# Reading a nanobody interface on a winged helix protein

An arginine reaches out from a strand of the target, and two aspartates on the starting nanobody meet it with salt bridges. Nearby lie a pair of glutamates and a helix rich in serine. The target is a winged helix DNA-binding domain-containing protein from Actinomycetes.

Target sequence: MADAAIDPLLVDPTRLSIVSLLSSSRWVEFGFVRDTVALSDSALSKQISKLSDHGYVEVERGYVGKRPRTWISLSEAGRAALLDHVAALQAIVDRSQQAGESRDEGRSPPRAPGPPRPAGRPAPA

Starting nanobody: EVQLVESGGGLVQPGGSLRLSCAASGFTFRDHGNIHWVRRAPGKGEELVARINVKSGRTYYADSVKGRFTISADISKNTAYLQMNSLRVEDTAVYYCARATVVLRGGDLDPEIDHWGQGTLVTVSS

This is the structural model for those sequences.
């Protein structure tokens, strides 16, 4: 599939869920991401570290009231990667639908003239 | 083995310019794109001078260098750069190229440097 490129980072459904959540907002708090995707602190931290290393997310500290909080944003590179990955998945689905449609069109039943049906005579359309 | 090798330091007069280079080996910027320039002046702690994620292009500069220094990178050469213009005596320091990641500390994610270069000395002096 030379014209459709699955992103190895986004094949993982947990990373895909994180990136998709981030695509809907500019900055999302670490705790909100954790709770929404149902991960532990350490599991989410490992995922964010990998995404950050590849430039898909940005990580900043900020505050909610007096408490420090970690904010996560999808980078422009991460947004492009998400869109390309989704397009690659859609292309796979489209090829399967195209094959199914061609198979249906190529399978019109033969037309029947009406003698009795012993085995070995094709049914009319 | 991860290595970061800085070059381009030297002696320069105030108002002058230098360009530092950081050649990386043992990893690619495509896979680990968080690169920092950090400096240490004699008797002082570390100061983050600039950082870049080489894939996203996002940058940060310390207020002390903003408008004078420019960080950049060339993914194909696996090399990062720091262009330093309008140099001042207070810019005198050993400059380090560093690779960063984020780690969980106390319920928060913090940047952490996981590999350092050997440093290159920049001296700004009449």
């Amino acid at each position: 599939m030379a014209d459709a490129a699955i992103d190895p980072l986004l094949v993982d459904p947990t990373r895909l869920s994180i990136v998709s959540l981030l695509s809907s907002s500019r900055w999302v708090e670490f705790g909100f991401v954790r709770d929404t995707v149902a991960l532990s602190d350490s599991a989410l931290s490992k995922q964010i570290s990998k995404l950050s290393d590849h430039g898909y997310v940005e990580v900043e500290r900020g505050y909610v009231g007096k408490r420090p909080r970690t904010w996560i944003s999808l980078s422009e590179a991460g947004r492009a990667a998400l869109l390309d990955h989704v397009a690659a998945l859609q292309a796979i689905v489209d090829r399967s639908q195209q094959a199914g449609e061609s198979r249906d069109e190529g399978r019109s039943p033969p037309r029947a003239p009406g003698p009795p049906r012993p085995a070995g005579r094709p049914a009319p359309a | 083995e991860v290595q970061l090798v800085e070059s381009g330091g030297g002696l320069v007069q105030p108002g002058g310019s230098l360009r530092l280079s950081c050649a990386a080996s043992g990893f690619t910027f495509r896979d680990h794109g968080n690169i920092h320039w950090v400096r240490r002046a004699p008797g002082k702690g570390e100061e983050l001078v600039a950082r870049i994620n080489v894939k996203s292009g996002r940058t940060y500069y310390a207020d002390s260098v903003k408008g004078r220094f420019t960080i950049s990178a060339d993914i194909s050469k696996n090399t990062a750069y720091l262009q330093m213009n309008s140099l001042r005596v207070e810019d005198t320091a050993v400059y380090y190229c560093a690779r960063a990641t984020v780690v969980l500390r106390g319920g928060d994610l913090d940047p952490e440097i996981d590999h350092w270069g050997q440093g290159t000395l920049v001296t700004v002096s009449s």

Every structure here, and the effect of every mutation, is computed rather than measured. Numbering runs sequentially along each chain and follows no antibody scheme. Mutations are always in the binder, whose binding loops are CDR1, CDR2 and CDR3. Each variant is compared with its parent, the best design so far.

## The loops around the site

Binder Ser56 hydrogen bonds to target Glu58, and binder Asp110 pairs with that arginine, Arg61. What do Ser56Lys and Asp110Glu do?

Prediction: Binding is weaker. The variant cannot be placed reliably, so its contacts are unknown. Both charges look suitable, which suggests that side-chain length may matter too.

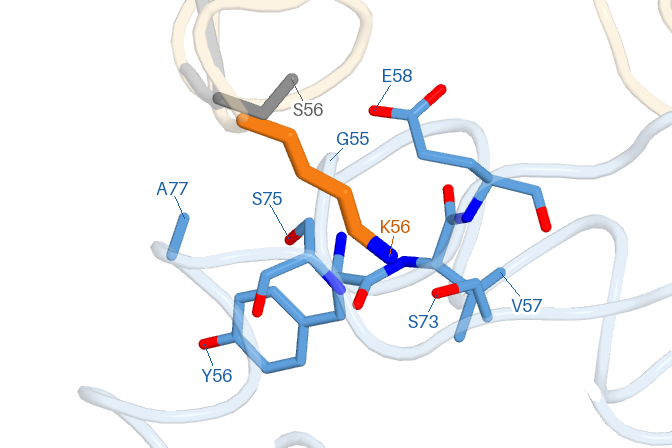
Ser56Lys on the parent's pose near target Glu58, with the old side chain gray, the new one orange and target residues blue. In every panel, a dashed line is a polar contact in that particular model; the text follows the consensus of the predictions, so the two can differ.

Binder Ser56 and Arg58 both meet target Glu58, while Leu104 rests on target Asp41 and Ser45. How do Ser56Tyr, Arg58Pro and Leu104Ser fare?

Prediction: The variant comes out behind, with no dependable pose. Proline may distort CDR2, and serine offers less packing surface than leucine.

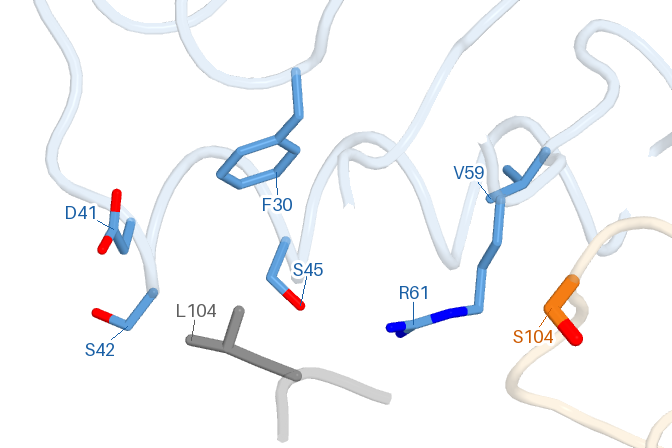
Leu104Ser on the parent's pose, near target Asp41 and Ser45.

Binder Arg30 grazes target His54, and Gly33 bonds backbone to backbone with target Asp53. What if Arg30Asn and Gly33Arg join Leu104Phe, beside target Asp41 and Ser45?

Prediction: This is a loss, and the binder's placement is uncertain. Arginine may not fit where glycine approaches the target so closely, though any of the three could be responsible.

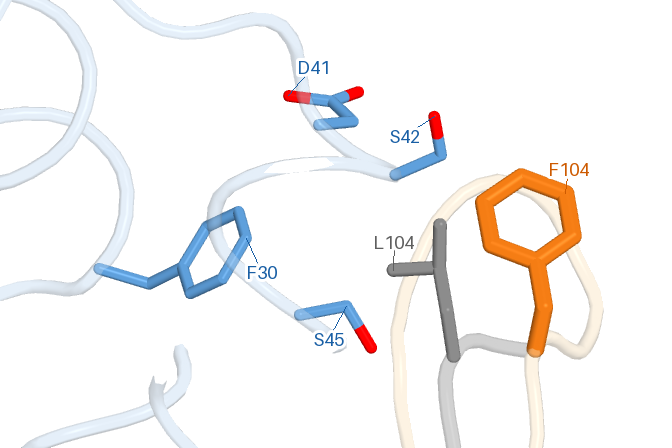
Leu104Phe on the parent's pose, near target Phe30, Asp41 and Ser45.

## CDR1, CDR2 and the turn from helix to strand

Binder Lys55 brushes target His54, Gly55, Tyr56 and Ala77, and Arg58 lies against target Glu58. What comes of Lys55Val with Arg58Tyr?

Prediction: The variant binds more tightly and becomes the parent. Val55 settles against target His54 and Gly55, while Tyr58 covers target Glu58 and Glu60 and hydrogen bonds to the latter. Closer packing plausibly outweighs a lost bond from binder Asn34 to the backbone of target Ser52.

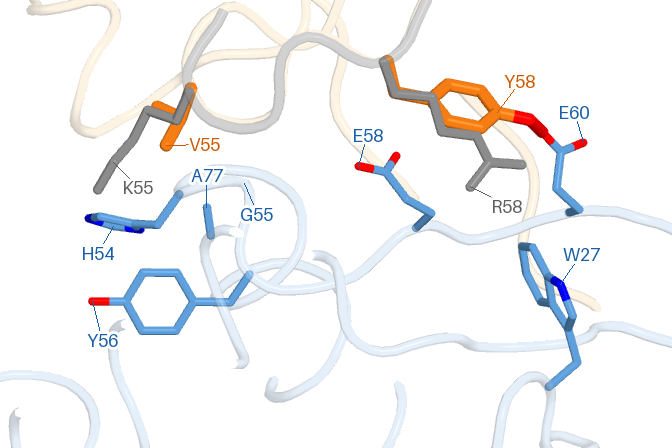
Arg58Tyr and Lys55Val with target His54, Gly55, Glu58 and Glu60.

In CDR1, Asp31 hydrogen bonds to target His54, and Asn34 to target Ser52. What happens with Asp31Ser and Asn34His?

Prediction: Binding is much weaker, and no clear pose emerges. Both replacements are polar, so these bonds may depend on a particular reach and shape.

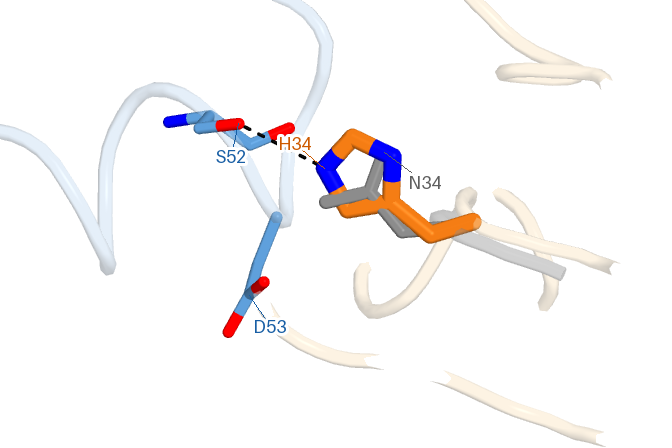
Asn34His beside target Ser52 and Asp53.

Binder Asp31 bonds to target His54, while Ser56 touches target Gly55 and bonds to target Glu58. How about Asp31Phe with Ser56Glu?

Prediction: The pair strongly destabilizes the complex, leaving its geometry unresolved. Phenylalanine cannot supply aspartate's hydrogen bond, and the new glutamate may repel target Glu58.

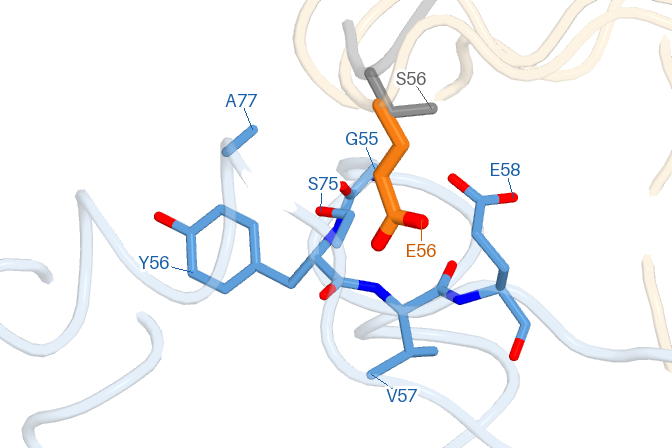
Ser56Glu on the parent's pose, near target Gly55 and Glu58.

Binder Tyr58 spans target Glu58 and Glu60, and Asp110 forms a salt bridge with target Arg61. Where do Tyr58Arg and Asp110Trp lead?

Prediction: Binding is about the same, and the parent stays. Arg58 forms a salt bridge with target Glu58, and Trp110 leans on target Arg61. Elsewhere, CDR3 gains packing against target Phe30 and Val59, while binder Val55 loses target Gly55 and binder Ser56 loses its hydrogen bond. The trades may simply cancel.

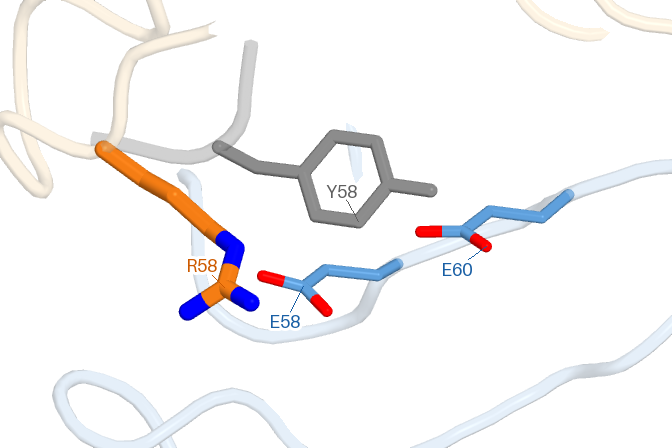
Tyr58Arg with target Glu58 and Glu60.

Binder Arg30 skims target Asp53 and His54, and Asn34 bonds to target Ser52. What is the effect of Arg30Ser with Asn34Gln?

Prediction: The loss is large, with no trustworthy structure to inspect. Glutamine's extra carbon may misplace the amide, although removing the arginine could also contribute.

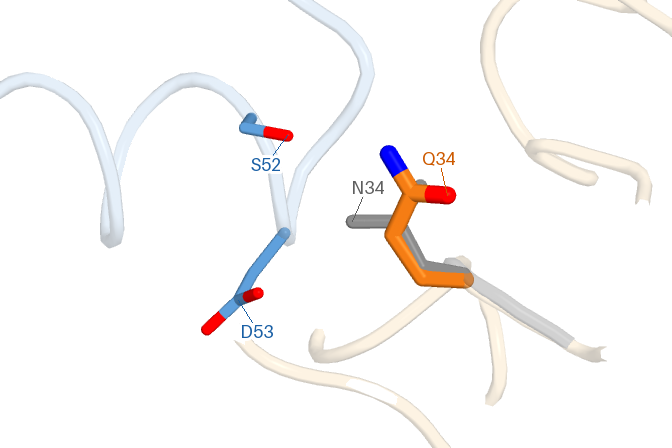
Asn34Gln on the parent's pose, near target Ser52 and Asp53.

## CDR3 and the surface around target Pro68

Binder Asp108 pairs with target Arg61 and bonds to target Thr70. In CDR2, Tyr58 covers the target's two glutamates, and Gly57 has no steady partner. What do Gly57Arg, Tyr58His and Asp108Leu do together?

Prediction: The variant binds far more tightly, and all three mutations carry forward. Leu108 packs against target Pro68 and Arg69, His58 keeps contact with target Glu58, and Arg57 finds no lasting partner. Binder Arg51 loses its salt bridge to target Glu60. Leucine's nonpolar packing is an appealing explanation, but no variant isolates it.

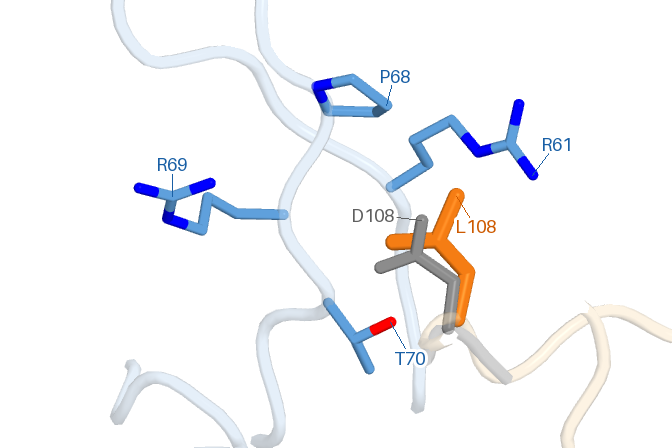
Asp108Leu among target Arg61, Pro68, Arg69 and Thr70.

Binder Asn34 now bonds to both the side chain and backbone of target Ser52, and Leu108 sits on target Pro68 and Arg69. How do Asn34His and Leu108Trp compare?

Prediction: The variant binds more weakly. His34 keeps both bonds and adds packing, while Trp108 contacts target Arg61, Tyr63 and Pro68 and bonds to the backbone of target Gly62. These contacts do not explain the loss.

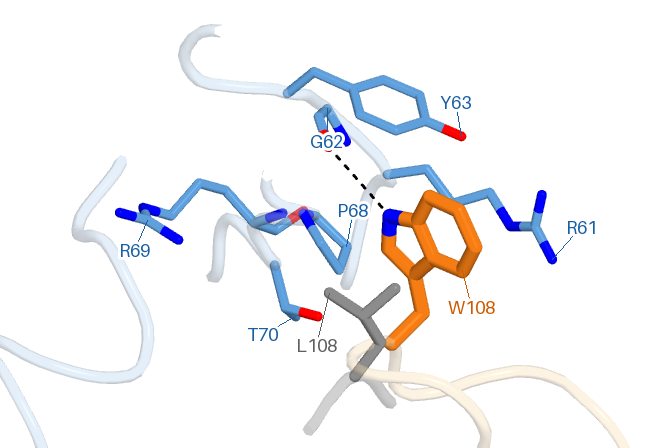
Leu108Trp with target Arg61, Gly62, Tyr63 and Pro68.

Binder Ser56 lies by target Gly55 and Glu58, and Leu104 by target Asp41 and Ser45. What follows from Ser56Tyr and Leu104Trp?

Prediction: The variant falls far behind and has no reliable pose. One or both aromatic side chains may be too large for the available space.

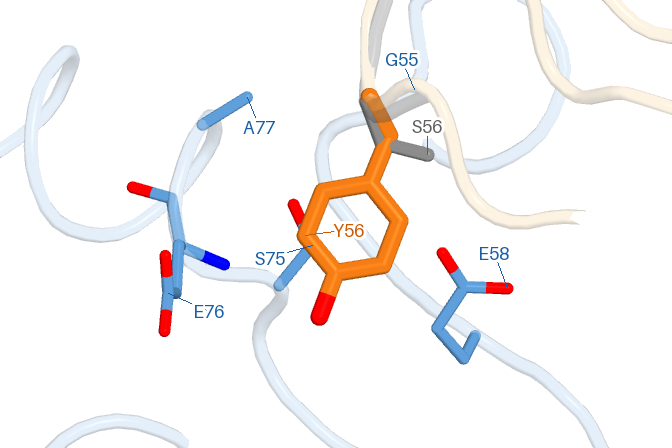
Ser56Tyr on the parent's pose, near target Gly55, Glu58 and Ser75.

## Along the serine-rich helix

Binder Thr101 hydrogen bonds to target Ser49 and Asp53, while Leu108 meets target Pro68 and Arg69. What about Thr101Lys with Leu108Phe?

Prediction: Binding is essentially unchanged, so the parent is kept. Lys101 only grazes threonine's partners, and binder Val102 stops packing against target Ser49. Phe108 rests on target Arg61 and Pro68, perhaps making up the difference.

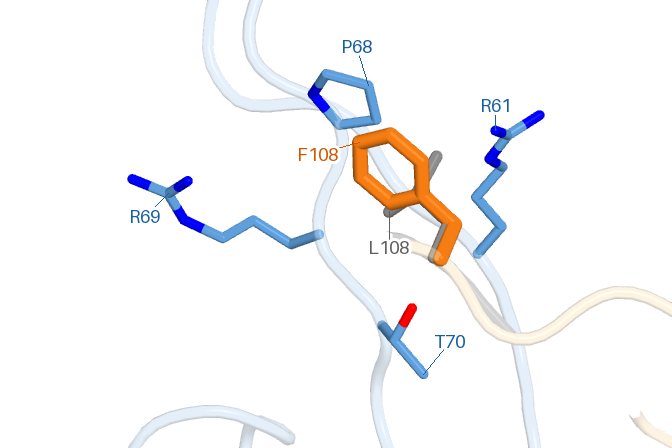
Leu108Phe with target Arg61, Pro68 and Arg69.

Binder Leu109 nestles among target Phe30, Ser45, Ile48, Val59 and Thr70. Asp31 and Val102 bond to and pack against target His54 and Ser49, respectively. How do Asp31Glu, Val102Ala and Leu109Gln fare?

Prediction: Binding is far weaker, and the new contacts cannot be assigned. Putting a polar amide into a largely hydrophobic pocket is a likely cost, though the other mutations may add to it.

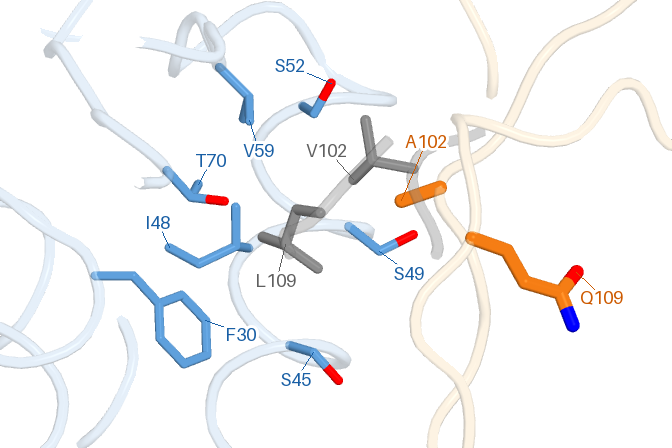
Leu109Gln and Val102Ala on the parent's pose, with target Phe30, Ile48, Ser49 and Val59.

Binder Asn34 bonds to target Ser52, and Thr101 to target Ser49 and Asp53. What happens when Asn34Gln and Thr101Lys are combined?

Prediction: They greatly destabilize the complex. Gln34 still bonds to the side chain of target Ser52 but misses its backbone, and Lys101 gives up threonine's bonds. Thr101Lys is tolerated alongside Leu108Phe, so suspicion falls on glutamine, or on loosening neighboring holds on the helix at once.

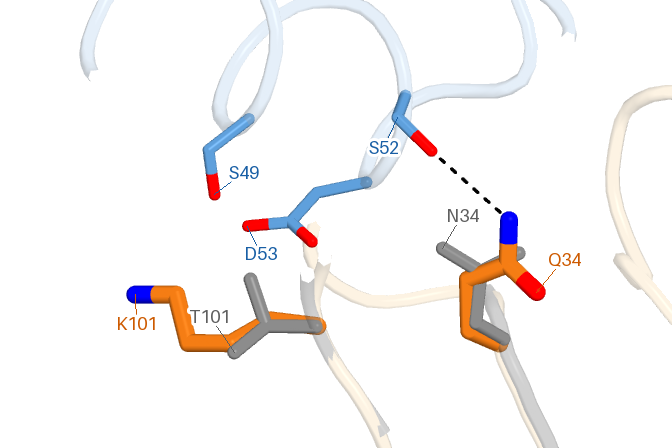
Thr101Lys and Asn34Gln facing target Ser49, Ser52 and Asp53.

## The hydrophobic pocket and the charged strand

In CDR3, Leu104 touches target Asp41 and Ser45, Leu108 touches target Pro68 and Arg69, and Leu109 fills the pocket. What do Leu104Phe, Leu108Trp and Leu109Pro do?

Prediction: The result is a large loss. Pro109 touches target Val59, Arg61 and Thr70 but lacks leucine's backbone bond to Thr70. Phe104 takes over contact with target Phe30 and Ile48, and Trp108 lies on target Arg61 and Pro68. Proline has no backbone NH and may reshape the loop, which would fit the loosened hold of binder Thr101 and Val102 on target Ser49.

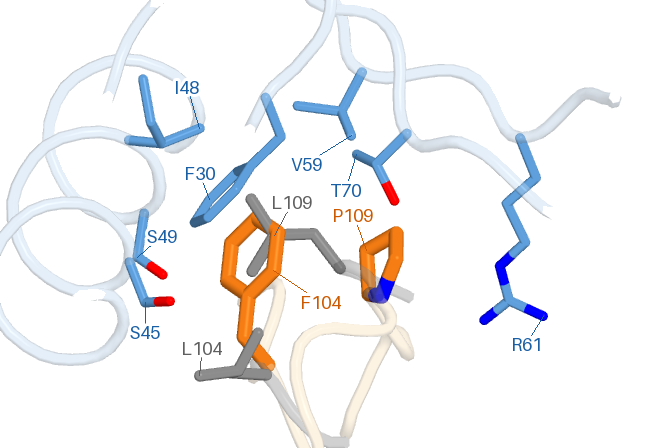
Leu109Pro and Leu104Phe with target Phe30, Ile48, Val59 and Thr70.

Binder Asp31, Gly33 and Asp110 engage target His54, Asp53 and Arg61, respectively. Where do Asp31Asn, Gly33Arg and Asp110Gln leave the design?

Prediction: It binds much more weakly, without a well-defined pose. Neutral amides may weaken the polar pairings, and arginine may again crowd the backbone contact.

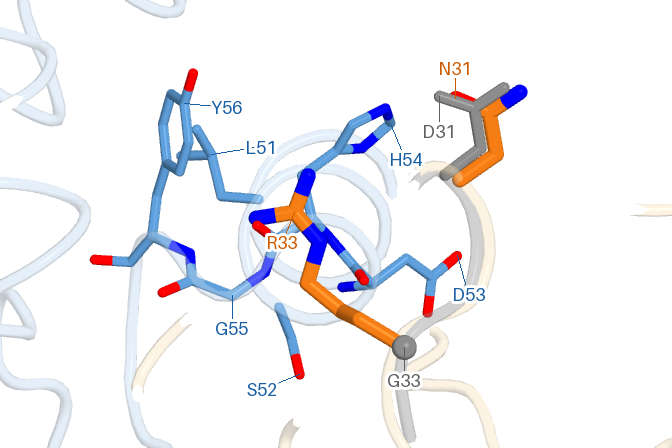
Gly33Arg and Asp31Asn on the parent's pose, near target Asp53 and His54.

Binder His58 rests on target Glu58, and Pro111 makes no consistent contact. What comes of His58Tyr with Pro111Tyr?

Prediction: Binding is stronger, and both mutations are kept. Tyr58 packs against target Trp27, Glu58 and Glu60 and hydrogen bonds to Glu60, while Tyr111 lightly touches target Ser52 and Val59. Binder Arg51 regains its salt bridge, Leu108 adds contact with target Arg61, and Leu104 trades packing against target Ser45 for a backbone bond. Tyrosine's longer reach at 58 probably helps, though replacing proline may also let CDR3 settle differently.

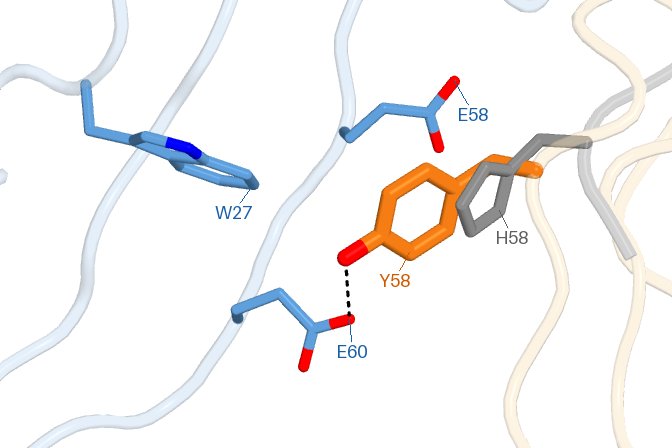
His58Tyr with target Trp27, Glu58 and Glu60.

## The whole interface

That last variant is the best overall and is predicted to bind far more tightly than the start. It carries Lys55Val, Gly57Arg, Arg58Tyr, Asp108Leu and Pro111Tyr.

Final nanobody: EVQLVESGGGLVQPGGSLRLSCAASGFTFRDHGNIHWVRRAPGKGEELVARINVVSRYTYYADSVKGRFTISADISKNTAYLQMNSLRVEDTAVYYCARATVVLRGGLLDYEIDHWGQGTLVTVSS

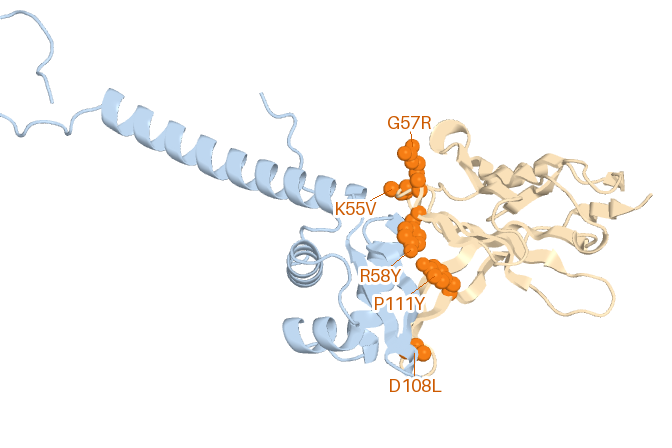
The final complex, with the target pale blue, the binder pale orange and side chains that differ from the start as orange spheres.

What does this target want from a binder? In CDR3, the predictions favor leucines: Leu109 in the pocket lined by target Phe30, Ile48 and Val59, Leu108 across target Arg61, Pro68 and Arg69, and Leu104 beside target Asp41. In CDR2, they favor a compact Val55 against target His54 and Gly55, a small Ser56 bonding to target Glu58, and Tyr58 and Arg51 sharing target Glu60. Even the target's charged residues offer carbon surfaces to pack against.

Along the helix, the predictions favor keeping the binder's short polar Asp31, Asn34, Asn53 and Thr101, together with the backbone bonds of Gly33 and Val102.

They disfavor variants that enlarge binder positions 33, 34 or 56, replace Asp31 or Leu104, or put glutamine or proline at 109. Because every variant combines mutations, these patterns are firmer for the combinations than for any single residue.